# Mutational analysis of a minibinder against methyltransferase H

A binder at this site has to cover methionine, leucine and aromatic side chains while accommodating the charged and polar groups that lie among them. The target is ribosomal RNA large subunit methyltransferase H from Thermovirga, and the site spans both helices and loops. The binder is a 67-residue minibinder that meets it with helix 2, helix 3 and the loop between them.

Target sequence: MKIEILTVGKPKASYVKDGLSEYLKRLKVHLPLSMKHVPDRSKRKNAEKVLEEEGKEILSTVGDEDFLVLLDVDGRLVDSVSFAAWVQKKLNETPKKLIFCVGGAYGVSEDVKRRANFLLSLSPMTFPHEMSLLILVEQLYRAVMINKGSAYHH

Starting binder sequence: SRAERRRRIIAAFRARAEEARESGREDLYFVLSILLDMLENALNDGIFFVFEQLFADILNRFEEERR

The two are predicted to dock like this:
């Protein structure tokens, strides 16, 4: 069983790349974790077509026994302690992958939303997807540290 | 010093977060409070810079949404 972070495209801002690299390295010390990227189709300028193609790519990586968490501003907003407990519970319950999906510039297709087992909100505000990704990896690191009893979280 | 610089940045950002709370912008206050905690617990100067940039970018985005 492992965590997979699934995102559309790759981060562009250098500070985002630096932050992701640091937190992913630290996370991999504690648990099996991988990051996967699906192609960013936003250059086509047609939002409906972009959502359709990105949705197909996302769903092609999700197996029947995988637990899919979709990051969505309308999802359930939880504090860090509650999130840590929830993550630990899902890691214990999920036989294959626990997938955290960050959508692209236009969000995700309705098909991806329907497949999601859980909608998670990191914030009452929407962000560009690379910012959401950076916040997600820090929150996952914080969850691991909380579950280990570290003083990282105040 | 670098420690003094970090304290000044955190103080300035905290003031911005309090402005949001006083203005009734609870959603922005929530996000800024999370980012302040990330800044205060930053593992090194590189991570501090990462979240300093993220904080600034989120503030700029909020100002654009309110225009």
């Amino acid at each position: 069983m492992k965590i997979e972070i699934l995102t559309v495209g790759k981060p562009k801002a250098s500070y985002v790349k630096d932050g992701l690299s640091e937190y992913l390295k630290r996370l991999k010390v504690h648990l099996p974790l991988s990051m996967k990227h699906v192609p960013d189709r936003s250059k086509r300028k047609n939002a409906e077509k972009v959502l359709e193609e990105e949705g197909k790519e996302i769903l092609s990586t999700v197996g029947d026994e995988d637990f899919l968490v979709l990051l969505d501003v309308d999802g359930r907003l939880v504090d860090s302690v509650s999130f840590a407990a929830w993550v630990q519970k899902k890691l214990n319950e999920t036989p294959k992958k626990l997938i955290f999906c960050v959508g692209g510039a236009y969000g995700v297709s309705e098909d991806v939303k329907r497949r999601a087992n859980f909608l998670l909100s990191l914030s009452p505000m929407t962000f560009p997807h690379e910012m959401s990704l950076l916040i997600l990896v820090e929150q996952l690191y914080r969850a691991v540290m909380i579950n280990k009893g570290s003083a990282y979280h105040h | 010093s670098r420690a003094e610089r970090r304290r000044r940045i955190i103080a300035a950002f905290r003031a911005r977060a309090e402005e949001a709370r006083e203005s009734g912008r609870e959603d922005l206050y929530f996000v800024l409070s999370i980012l302040l905690d990330m800044l205060e617990n930053a593992l090194n100067d590189g991570i501090f810079f990462v979240f300093e940039q993220l904080f600034a970018d989120i503030l700029n985005r909020f100002e654009e949404e309110r225009r």

All structures and outcomes here are computed predictions, and none is a laboratory measurement. Each variant carries one binder mutation and is compared with the parent sequence, meaning the best design up to that point.

1. With F30→W in helix 2, predicted binding comes out about equal to that of the parent sequence. F30 rests against target loop residues L77 and P124, and tryptophan keeps both contacts while reaching L122 and S123. The larger ring covers more of the loop to no evident benefit, and F30 is retained.

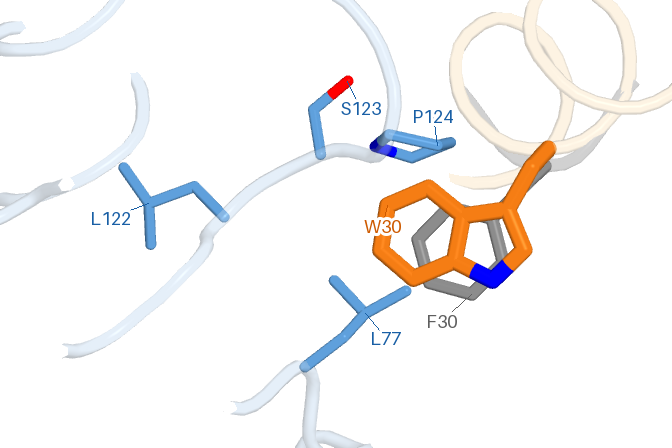
F30→W beside target L77, L122, S123 and P124, with the old side chain in gray, the new one in orange and target residues in blue. Only one of the repeated predictions is pictured each time, with dashes for its possible hydrogen bonds; a bond that most other predictions lack is treated as absent in the text.

2. The predicted effect of N41→Y, in helix 2, is detrimental to binding. Asparagine forms a hydrogen bond with target H154, whereas tyrosine lies against Y152 and H154 without that bond. A bulky ring may fit less well than a small polar group beside this target loop. The mutation is dropped.

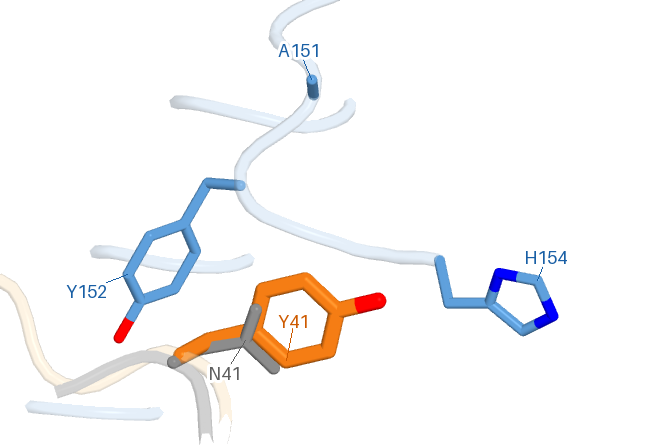
N41→Y with target A151, Y152 and H154.

3. Applied to the parent sequence, G46→R in helix 3 favors binding in the prediction. Glycine has no consistent contact with the target, while arginine forms a salt bridge with target E22. The new charge pair plausibly accounts for the gain, and replacing glycine may also steady the helix. Although binder N41 loses its hydrogen bond to target H154, R46 is carried forward.

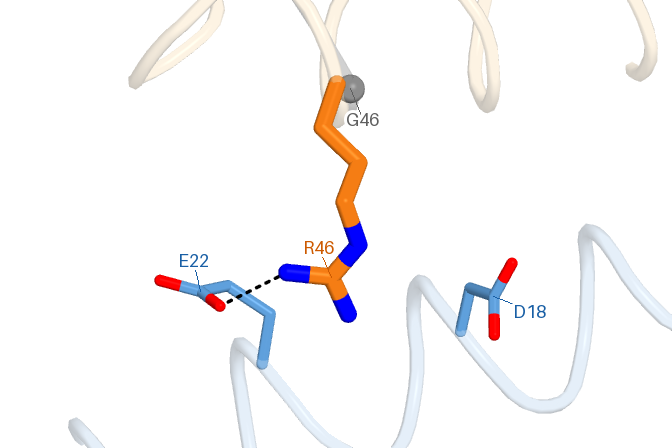
G46→R with target D18 and E22.

4. Taken on its own, L28→F in helix 2 appears neutral for modelled binding. Leucine and phenylalanine both touch only M125 of the target. The ring finds no additional partner, which suggests that leucine already supplies the nonpolar surface this position can use. L28 stays.

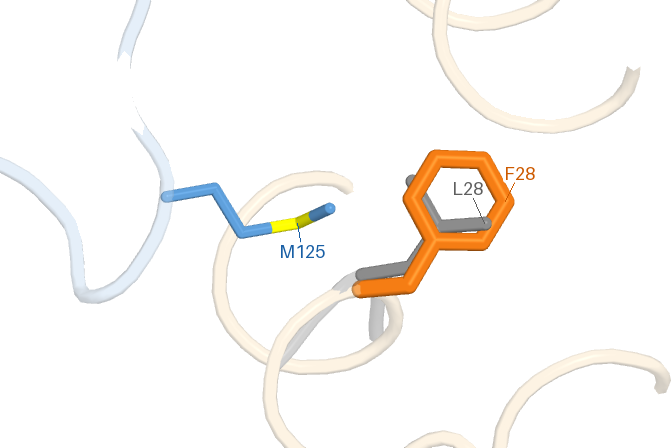
L28→F with target M125.

5. D57→F in helix 3 is predicted to be strongly unfavorable for binding. Aspartate hydrogen-bonds to target Y15 and lies against Y15 and M131. Phenylalanine leaves Y15 and contacts P128 and M131, while binder I58 loses target M131 and binder R61 loses target P128. The missing hydrogen bond and displaced neighbors probably outweigh the return of the bond between binder N41 and target H154. D57 is retained.

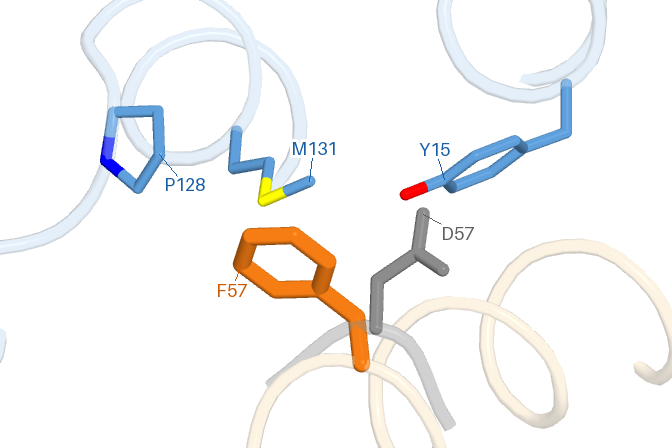
D57→F with target Y15, P128 and M131.

6. Predicted affinity with I47→E, in helix 3, is severely compromised. Isoleucine sits against target E22 and Y23. Glutamate keeps contact with Y23, hydrogen-bonds to it and forms a salt bridge with target R26, but binder L43 loses R26 and binder V50 loses target Y15. The new polar bonds may not repay the cost of partly burying a carboxylate near the acidic E22. The variant is rejected.

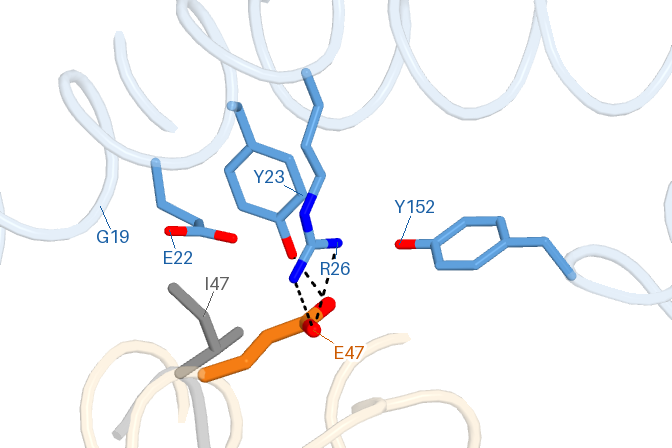
I47→E with target G19, E22, Y23, R26 and Y152.

7. With V50→M in helix 3, computed binding comes out far weaker than for the parent sequence. Valine fits against target Y15 and G19. Methionine keeps these and adds target L134, while binder I58 loses its contact with target M131. The contacts alone do not explain so large a penalty, although a long side chain may fit poorly where the helices approach closely. V50 stays.

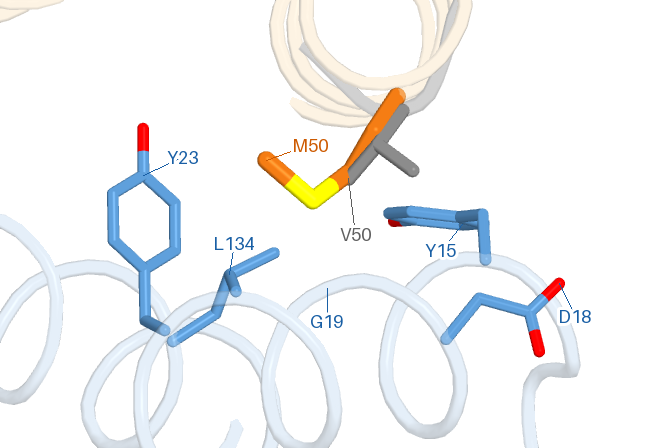
V50→M with target Y15, D18, G19, Y23 and L134.

8. The effect of F62→Y, in helix 3, on predicted binding is neutral. F62 makes no persistent target contact in the current parent, whereas tyrosine touches target M125. This position seems to lie at the margin of the interface, where an added contact matters little. The parent sequence is unchanged.

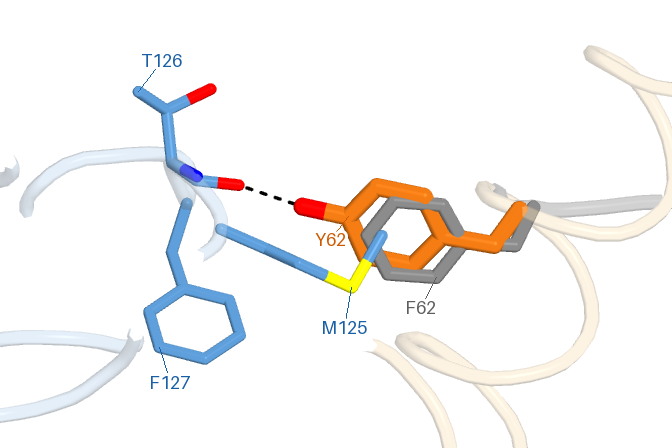
F62→Y with target M125, T126 and F127.

9. Applied to the parent sequence, V31→K in helix 2 is predicted to disfavor binding strongly. Valine nestles against target M125 and F127. Lysine retains both and hydrogen-bonds to the backbone of target T126, but binder L28 loses M125. A backbone hydrogen bond is probably poor compensation for moving a charged amine out of water and into a hydrophobic patch. V31 is retained.

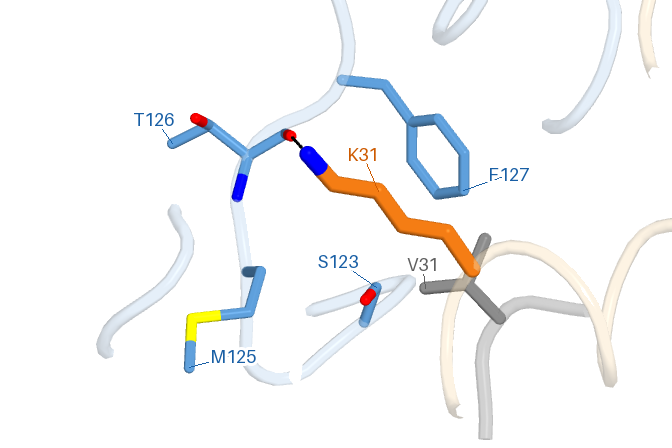
V31→K with target S123, M125, T126 and F127.

10. Taken on its own, I47→A in helix 3 appears binding-neutral in the prediction. Alanine keeps the contact with target Y23 and gives up E22. Hydrogen bonds appear elsewhere: backbone bonds link binder D37 to target R142 and binder L43 to Y23, and binder N44 bonds to E22. These may offset the lost packing, and the result suggests that glutamate's penalty here comes from its charge. I47 stays.

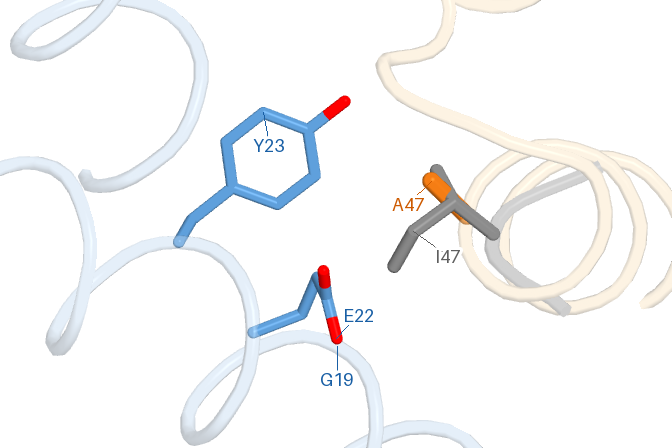
I47→A with target G19, E22 and Y23.

11. I58→F in helix 3 is favorable for predicted binding. Isoleucine contacts target M131, whereas phenylalanine lies against M125 and F127, the loop residues that binder V31 also touches. A broad aromatic ring suits methionine and phenylalanine partners, and it likely fills out this hydrophobic cluster. F58 joins R46 in the parent sequence.

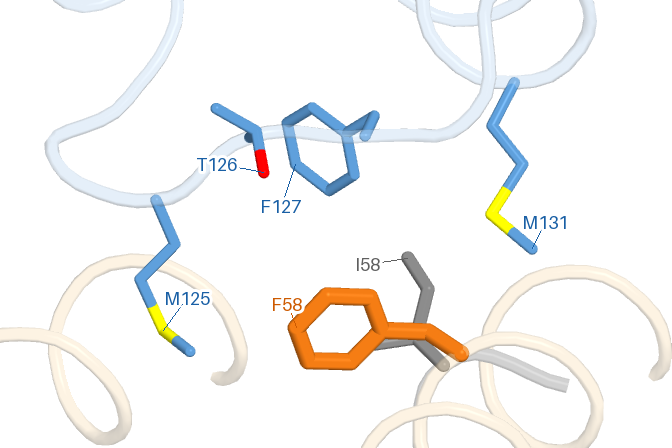
I58→F with target M125, T126, F127 and M131.

12. Expected affinity with Q53→K, in helix 3, is essentially unaltered. Glutamine and lysine both lie against target Y15. Either can presumably offer its methylene groups to the ring while leaving its polar tip in water, so the added charge costs little. Q53 is retained.

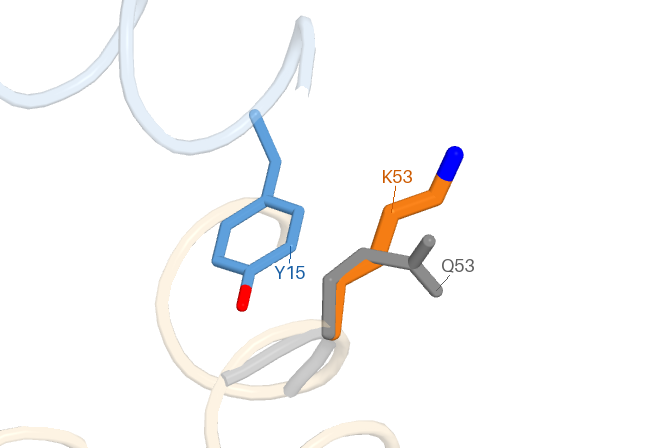
Q53→K with target Y15.

13. With M38→W in helix 2, modelled binding comes out much weaker than for the parent sequence. Methionine contacts I135 and E138 on a target helix, and tryptophan keeps both while adding a hydrogen bond to E138. Binder F51 loses target L134, and binder V50 gains target D18. These shifts suggest that the rigid indole disturbs the seating of neighboring helix 3. The mutation is dropped.

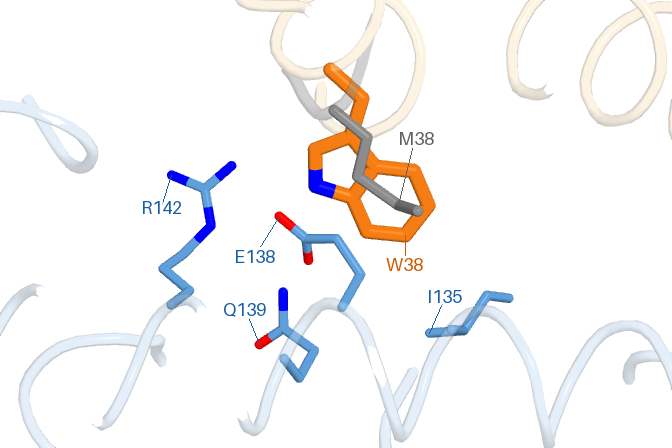
M38→W with target I135, E138, Q139 and R142.

14. The computed effect of F58→L, in helix 3, is detrimental to binding. Leucine keeps target F127 but no longer reaches M125. Binder L54 gains contact with target I135, while the salt bridge between binder R46 and target E22 is lost. Both leucine and isoleucine fare worse than phenylalanine here, consistent with a need to span M125 and F127, although the lost salt bridge may contribute. F58 stays.

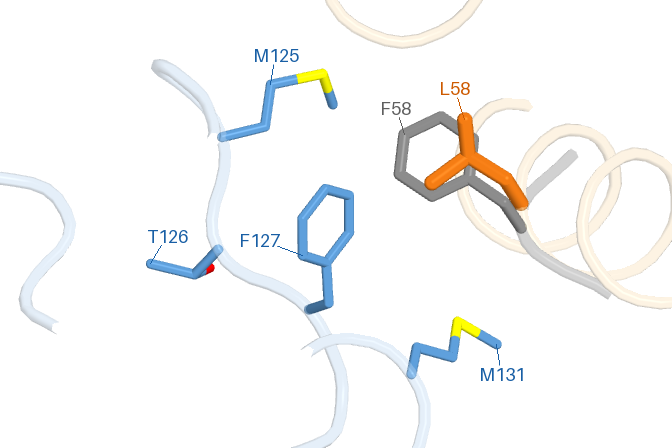
F58→L with target M125, T126, F127 and M131.

15. Applied to the parent sequence, L43→E in the connecting loop is predicted to be binding-neutral. Leucine touches target Y23, R26, Y141 and Y152. Glutamate keeps Y152 and forms a salt bridge with R26, while binder V50 exchanges target Y15 for L134. The charge pair seems to balance the lost nonpolar contacts. L43 is retained.

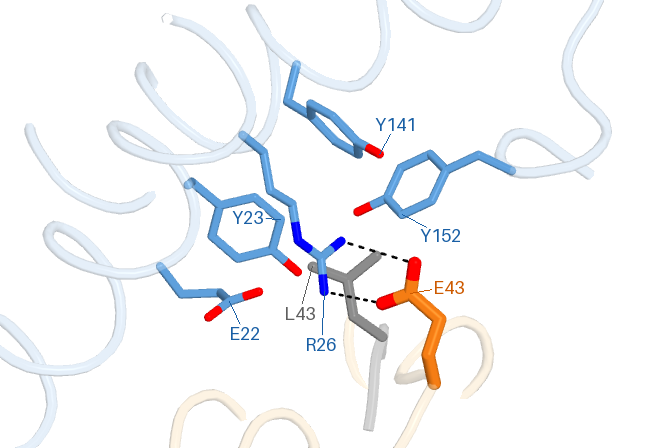
L43→E with target E22, Y23, R26, Y141 and Y152.

16. Taken on its own, N41→T in helix 2 appears neutral for predicted binding. In this parent, asparagine only grazes target R142, Y152 and H154. Threonine hydrogen-bonds to R142 and rests against Y152. Meanwhile, binder D37 trades its salt bridge with R142 for a backbone hydrogen bond, and binder D57 loses packing against target Y15. The gains and losses apparently cancel, and N41 stays.

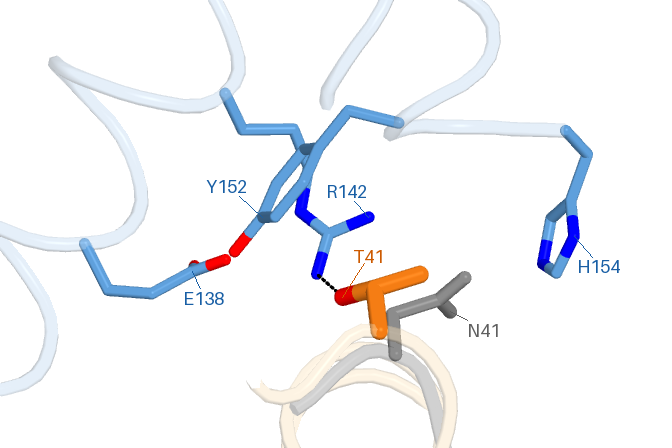
N41→T with target E138, R142, Y152 and H154.

The best design overall carries G46→R and I58→F. It is predicted to bind far better than the starting design, and its interface is modelled with confidence.

Final binder sequence: SRAERRRRIIAAFRARAEEARESGREDLYFVLSILLDMLENALNDRIFFVFEQLFADFLNRFEEERR

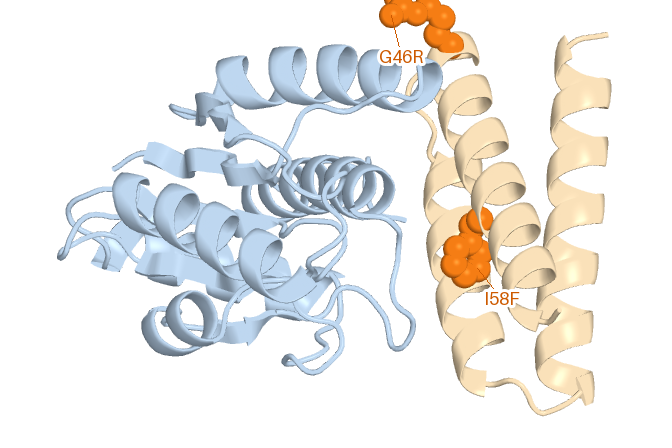
The final complex, with the target in pale blue, the binder in pale orange and the side chains from G46→R and I58→F as orange spheres.

The predictions favor a binder with a closely fitted hydrophobic center and specific polar partners around it. Target M125 and F127 are best served by a small nonpolar side chain at binder position 31 and an aromatic ring at 58. Against the target helices, the preferred residues are a flexible methionine at 38 and a compact valine at 50. Arginine at 46 pairs with target E22, and aspartate at 57 hydrogen-bonds to target Y15. Binder F51 and L54 add packing and D37 pairs with target R142, although no variant tests these directly.

Binder positions 28, 30, 43, 53 and 62 tolerate the substitutions tried, as do 41 with threonine and 47 with alanine. The predictions disfavor lysine at 31, glutamate at 47, larger side chains at 38, 41 and 50, phenylalanine in place of the aspartate at 57, and aliphatic replacements for the ring at 58. Several of these mutations add a hydrogen bond or salt bridge and still fare much worse, so a new contact appears useful only when the side chain's size and polarity also suit its surroundings.